# Edits to a helical minibinder against a gammaproteobacterial lipoprotein

A leucine stands out on one strand of the target, a lipoprotein from Gammaproteobacteria: its hydrophobic side chain shares that face of the strand with a lysine and a glutamine. The binder considered here is a helical miniprotein of 77 residues. All structures and all verdicts on binding come from calculation, and none from experiment.

Target sequence: MKNNLKFLLLLLMTSAVQANSVNGVPSFAVECPGKILVQADQDGPVMINGKEAETKAINDRRFEAKSSGITLSIVLADDDSVVVSSTGKAPNGVCQSVDD

Starting binder sequence: LVDMLEDMVDYAERQVGNPDIALKLIEVIIDMILEAEDQTKDEEVKKKLRKLRIRLMKLHMRVLRVKKRLKRRRRNQ

Predicted structure:
């Protein structure tokens, strides 16, 4: 049962990375280029590959989320559709919805 | 390696009642899965690792909803 001990040790060594909840962030789950899984619940926070991202509102319909050198552009269209794309130094491109 | 990561995901799924613990587990396991996906050349292993990432993403959303509900209950008490 040594694997359970490793899990406990990993828990203790986990660094706390803090990200902000941002009003207006839509609920979504997408996969971006470079094996990047991004998800959010309504009003955030935005999670990038399991880490809370630093998120800010550009305006009422545009948000920017950053974590681990990855920058995401999150756009909420007037018809309630959500477009997520990756930008910055990571692989860039439009993200695809997961489990549609 | 995949068997170890599956066991870690199973453990994290049992920790939904402790959202702070589950969130930390999910972060660590996803990082490990991403590393393994980058290093392996076996397509069957990559498929299993991607399925594990999707399982963790779904678990993550569940844990965040539990955490938000617990925070709101504390403020309302």
């Amino acid at each position: 049962m040594k694997n359970n001990l490793k899990f406990l040790l990993l828990l203790l060594m986990t660094s706390a990375v803090q990200a902000n909840s941002v009003n207006g962030v839509p609920s979504f789950a997408v996969e971006c280029p470079g094996k990047i899984l991004v998800q959010a619940d309504q009003d955030g926070p935005v999670m990038i590959n399991g880490k809370e991202a630093e998120t800010k509102a550009i305006n009422d319909r545009r948000f920017e989320a950053k974590s681990s050198g990855i920058t995401l552009s999150i756009v909420l269209a007037d018809d309630d559709s959500v477009v997520v794309s990756s930008t910055g130094k990571a692989p860039n491109g439009v993200c695809q919805s997961v489990d549609d | 390696l995949v068997d170890m990561l599956e066991d870690m995901v199973d453990y994290a799924e049992r920790q939904v009642g402790n959202p702070d613990i589950a969130l930390k587990l999910i972060e660590v396991i996803i990082d490990m899965i991403l590393e393994a996906e980058d290093q392996t050349k076996d397509e069957e292993v990559k498929k299993k690792l991607r399925k594990l990432r999707i399982r963790l993403m779904k678990l993550h959303m569940r844990v965040l909803r539990v955490k938000k509900r617990l925070k709101r209950r504390r403020r309302n008490q």

Each candidate is made from the best design so far, the incumbent, and is compared with it. Edited positions always belong to the binder.

## The surfaces of the binder's helices

Changing methionine 61 to histidine, in helix 3, gives a poorer predicted binder. A flexible hydrophobic chain becomes a polar ring, but neither the starting design nor the candidate docks reliably, so no contact explains the decline.

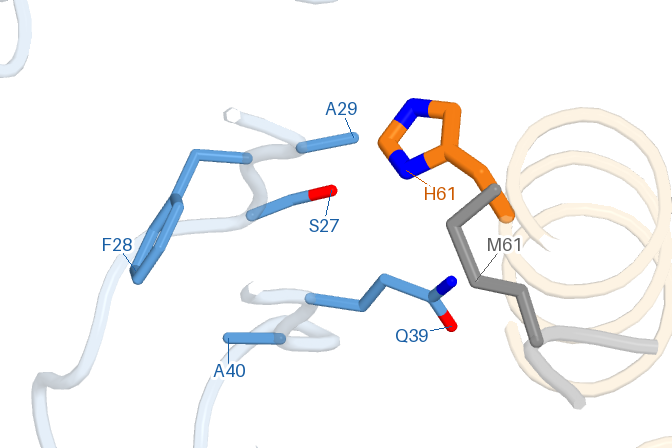
Methionine 61 to histidine, with the old side chain gray, the new one orange, and target Ser27, Phe28, Ala29, Gln39 and Ala40 blue. These views use one predicted model apiece and draw its polar contacts as dashes; the text goes by what most predictions agree on, which may be fewer bonds.

With aspartate 7 to glutamate, in helix 1, predicted affinity is essentially unchanged. The side chain lengthens while keeping its charge, and the binder's placement remains uncertain.

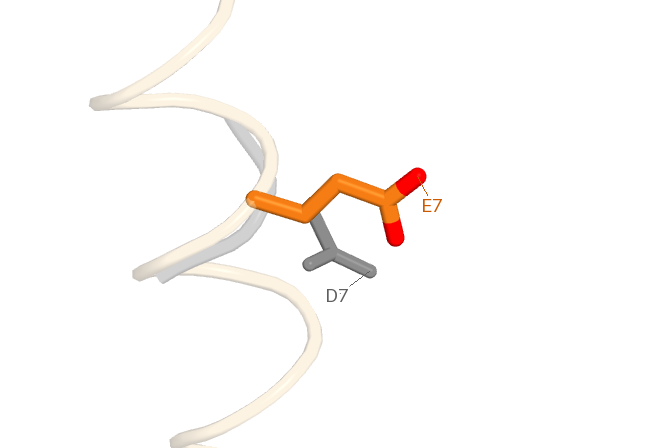
Aspartate 7 to glutamate, with the old binder overlaid on the new pose and no target residue near enough to draw.

The candidate carrying arginine 53 to aspartate is expected to be a weaker binder. This reverses a charge on helix 3 and introduces a poor helix former, though without a dependable pose neither effect can be blamed.

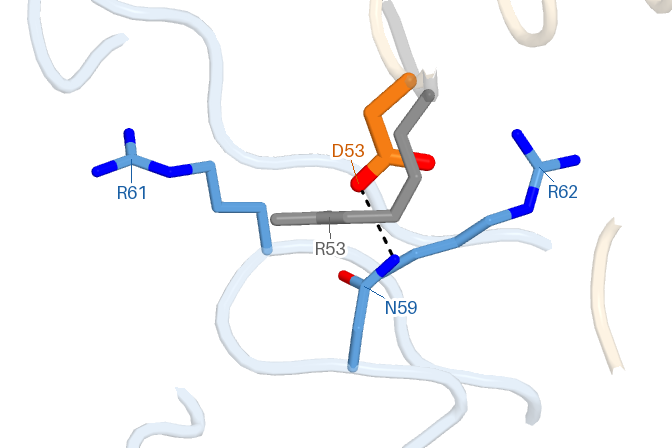
Arginine 53 to aspartate, with the old binder overlaid on the new pose, beside target Asn59, Arg61 and Arg62.

Methionine 32 to isoleucine, in helix 2, leaves predicted affinity about level. One hydrophobic residue replaces another, and the docking stays unresolved.

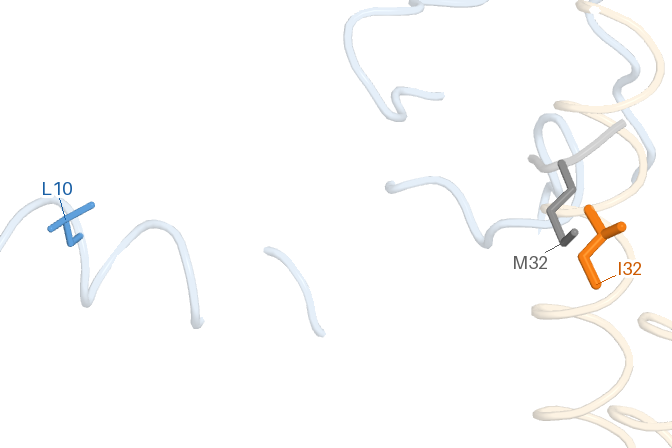
Methionine 32 to isoleucine, with target Leu10.

Editing leucine 25 to tryptophan yields a comparable predicted binder. The large ring on helix 2 finds no consistent partner on the target.

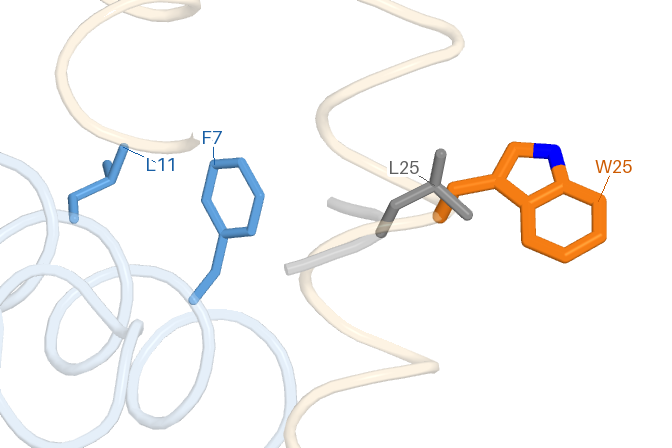
Leucine 25 to tryptophan, with target Phe7 and Leu11.

Leucine 25 to methionine also makes little difference to predicted affinity. The flexible chain makes no lasting contact either, which suggests that this position contributes little to the interface.

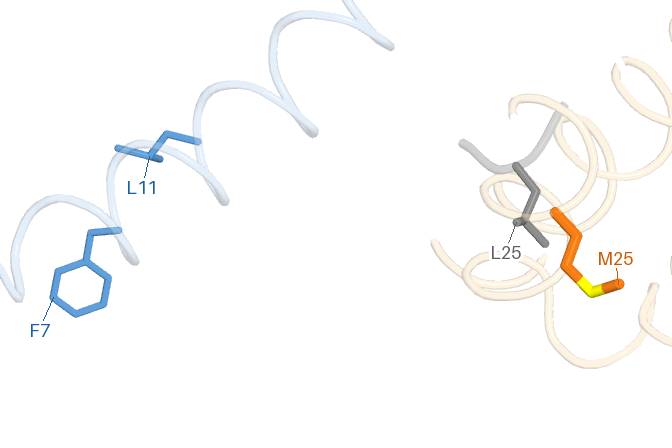
Leucine 25 to methionine, with target Phe7 and Leu11.

When valine 28 to leucine is paired with leucine 34 to aspartate, predicted affinity falls. The second of these helix 2 edits is the more drastic chemically, but there are no reliable contacts to interpret, and their effects cannot be separated.

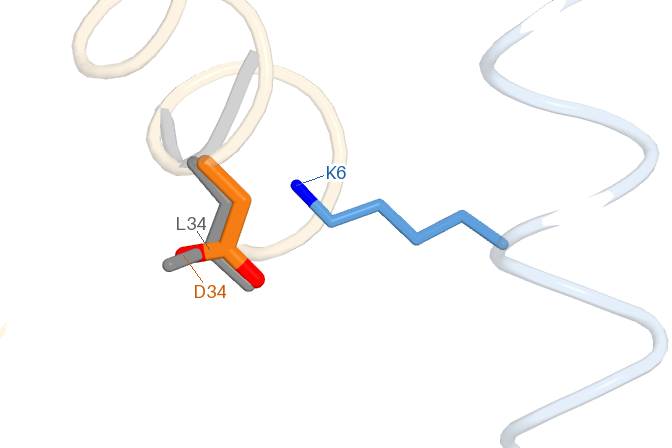
Leucine 34 to aspartate, with the old binder overlaid on the new pose, beside target Lys6.

Isoleucine 30 to serine with methionine 57 to glutamine makes a poorer predicted binder. Helices 2 and 3 each trade a hydrophobic side chain for a polar one. Lost packing is a plausible cause, although the complex is too uncertain to show it.

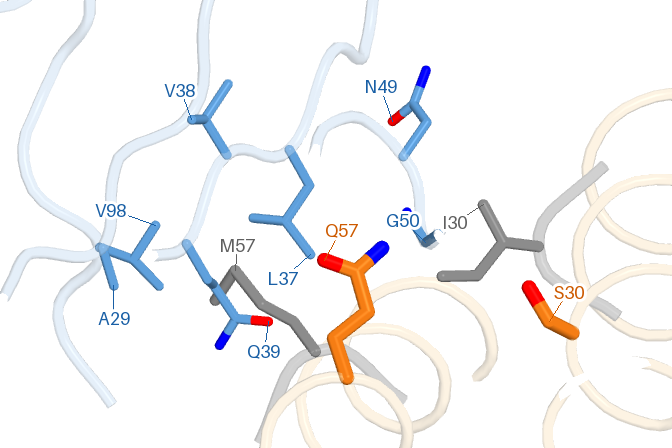
Methionine 57 to glutamine and isoleucine 30 to serine, with target residues including Ala29, Leu37, Gln39 and Val98.

Combining leucine 34 to alanine with arginine 53 to valine lowers predicted affinity. Both side chains shrink, and no settled pose emerges to explain the result. The starting design remains the incumbent.

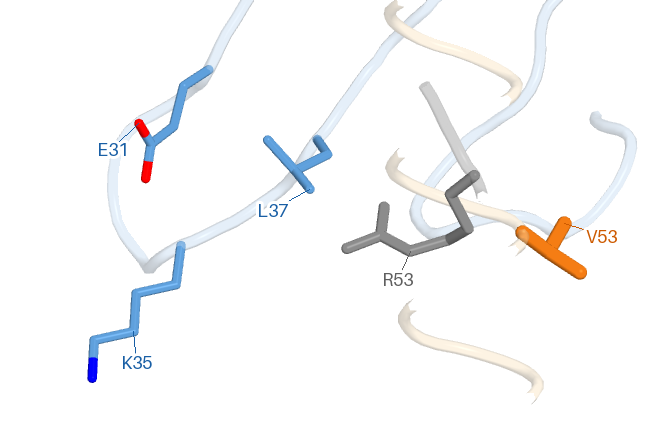
Arginine 53 to valine, with target Glu31, Lys35 and Leu37.

## Helix 3 and the target's strands

With arginine 50 to phenylalanine, predicted affinity rises sharply. Where the incumbent has no dependable placement, the candidate rests Phe50 against Glu31, Lys35 and Leu37 on the target's strands. The ring probably suits a patch formed by the leucine and the hydrocarbon stems of its charged neighbours. This candidate becomes the incumbent.

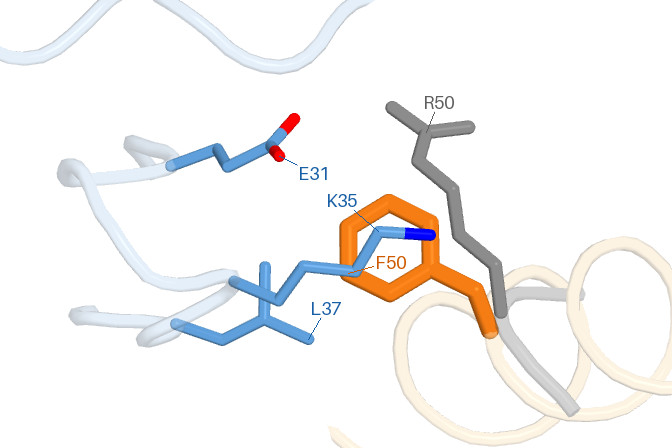
Arginine 50 to phenylalanine, with target Glu31, Lys35 and Leu37.

Lysine 58 to phenylalanine, two turns along helix 3, produces a far better predicted binder. The lysine hydrogen-bonds to the backbone of target Asp99 and Asp100 and lies against Asp100. The phenylalanine gives up those bonds but touches both aspartates and reaches target Ala29 and Val98. Covering this nonpolar surface appears to be worth more than the polar contacts, and the edit is carried forward.

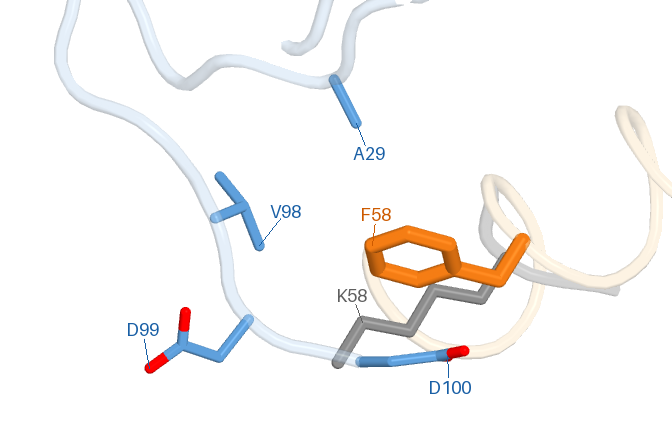
Lysine 58 to phenylalanine, with target Ala29, Val98, Asp99 and Asp100.

After phenylalanine 50 to glutamate, the candidate is expected to be a much weaker binder. The ring's packing against target Glu31, Lys35 and Leu37 is gone, and the whole pose becomes uncertain. Since neither arginine nor glutamate supports reliable docking, the patch seems to call for a nonpolar surface more than a charge of either sign. Phe50 stays.

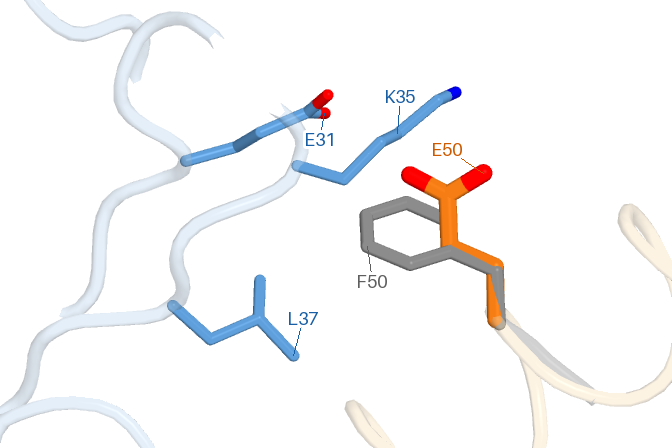
Phenylalanine 50 to glutamate, with the candidate overlaid on the earlier pose, beside target Glu31, Lys35 and Leu37.

Arginine 53 to glutamate together with phenylalanine 58 to valine makes predicted affinity fall steeply. In the incumbent, Arg53 lies across target Leu37 and hydrogen-bonds to Asn49 and the backbone of Lys35. Glutamate cannot donate such bonds, while valine has less reach than the ring that covers target Ala29 and Val98. Either loss could explain why this candidate no longer docks reliably, and neither edit is kept.

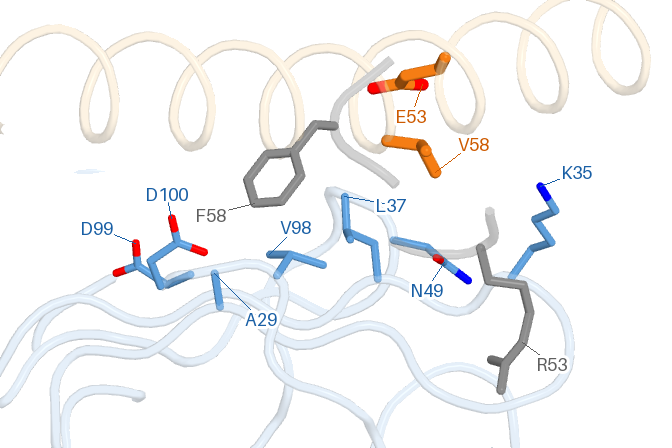
Phenylalanine 58 to valine and arginine 53 to glutamate, with target residues including Ala29, Lys35, Leu37, Asn49 and Val98.

The pairing of phenylalanine 58 to lysine with lysine 68 to tyrosine is a far poorer predicted binder and is discarded. The restored Lys58 holds no stable contact. Lys68 hydrogen-bonds to the backbone of target Gln42 and Gly44, whereas Tyr68 leans on Pro45 instead. The earlier comparison at position 58 suggests that removing the ring is costly, but the tyrosine's own effect is unknown.

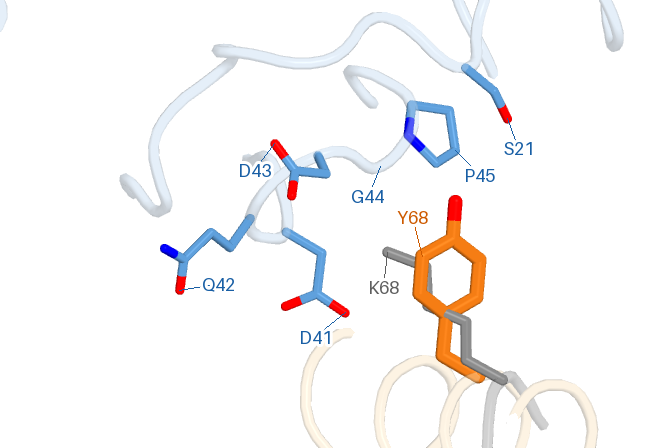
Lysine 68 to tyrosine, with target residues including Gln42, Gly44 and Pro45.

## The surface around target Gln39, Asp41 and Asn49

Leucine 34 to arginine reduces predicted affinity, so the leucine is retained. Both side chains reach from helix 2 to lie against Asn49 in a target loop, and the contacts therefore do not explain the difference.

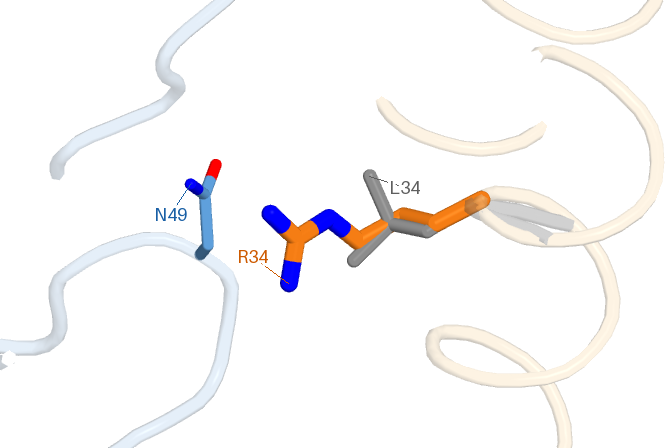
Leucine 34 to arginine, with the old binder overlaid on the new pose, beside target Asn49.

The candidate with methionine 57 to serine is expected to be a far weaker binder. Met57 spans target Ala29, Leu37, Gln39 and Val98, linking the patches beneath the two phenylalanines. Serine offers only a hydrogen bond to Gln39, and probably leaves the hydrophobic centre uncovered. New packing of binder Met61 against target Ala40 and Asp41 does not compensate, and the incumbent stands.

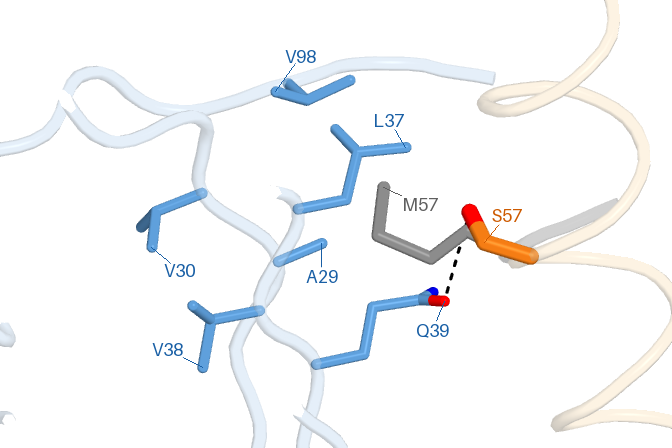
Methionine 57 to serine, with target residues including Ala29, Leu37, Gln39 and Val98.

With aspartate 7 to glycine and histidine 60 to glutamine, predicted affinity rises. Position 7 has no persistent target contact before or after. His60 simply rests against target Gly50, whereas Gln60 keeps that contact, adds packing with Met47, and hydrogen-bonds to Gln39 and the Gly50 backbone. A salt bridge also appears between binder Glu27 and target Lys51. The flexible amide, able to donate and accept hydrogen bonds, offers a plausible explanation, but neither edit is tested alone. Both pass into the new incumbent.

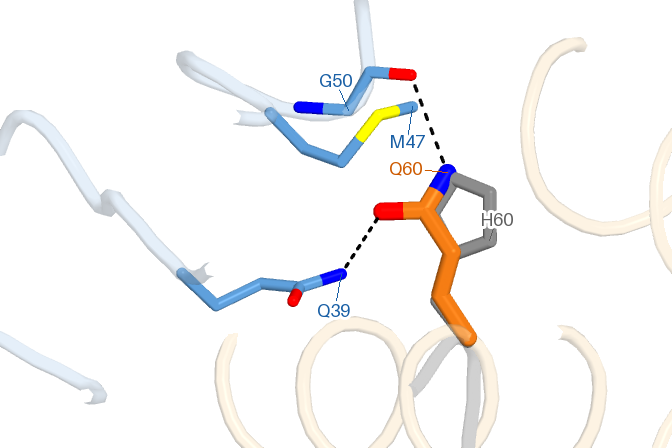
Histidine 60 to glutamine, with target Gln39, Met47 and Gly50.

Leucine 34 to glutamate with arginine 65 to methionine gives a much poorer predicted binder. Glu34 only grazes target Asn49, against which the leucine packs. Met65 scarcely reaches target Asp41 and cannot replace the arginine's salt bridge to it. Elsewhere, binder Glu27 loses its bridge to target Lys51, and binder Lys68 its bond to the backbone of target Gln42. The polar rim seems to loosen broadly, although the loss cannot be assigned to one edit.

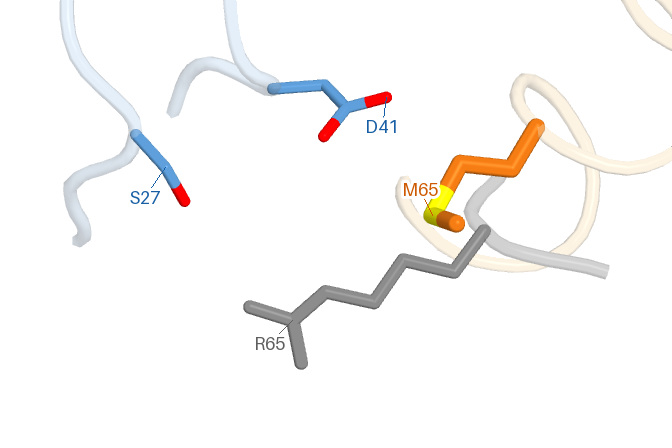
Arginine 65 to methionine, with target Ser27 and Asp41.

## The interface as a whole

The best design overall carries aspartate 7 to glycine, arginine 50 to phenylalanine, lysine 58 to phenylalanine and histidine 60 to glutamine. It is a far better predicted binder than the starting design, and its interface is modelled with confidence.

Final binder sequence: LVDMLEGMVDYAERQVGNPDIALKLIEVIIDMILEAEDQTKDEEVKKKLFKLRIRLMFLQMRVLRVKKRLKRRRRNQ

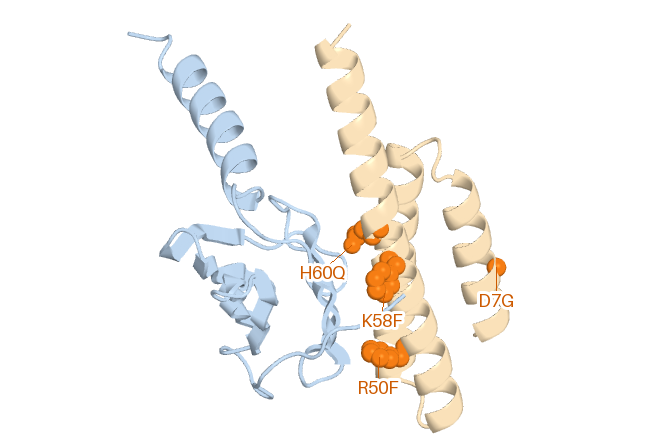
The final complex, with the target pale blue, the binder pale orange, and side chains that differ from the start as orange spheres.

The predictions favor a helix that lays large nonpolar side chains across target Leu37, Ala29 and Val98. Binder Phe50, Met57 and Phe58 are each supported by a single-edit comparison, and Ile54, though untested, completes the stripe by touching Leu37 and Val98. Aromatic rings suit both ends of this stripe even though charged target residues lie beside them.

Around that centre, the models favor long polar side chains, on evidence that comes largely from contacts and paired edits. Binder Arg53 bonds to target Asn49 and the Lys35 backbone, Gln60 to target Gln39 and the Gly50 backbone, and Lys68 to the backbone of target Gln42 and Gly44. Binder Arg65 pairs with target Asp41, while Glu27 and Asp31 on helix 2 pair with target Lys51. Binder Leu34, Met61 and Leu64 add packing against target Asn49, Gln39 and Met47, respectively.

The predictions argue against charged residues at binder positions 34, 50 and 58, a small polar residue at 57 and, less certainly, removal of the basic side chains at 53, 65 and 68. At positions 57 and 58 in particular, they favor broad hydrophobic coverage over a hydrogen bond made in its place.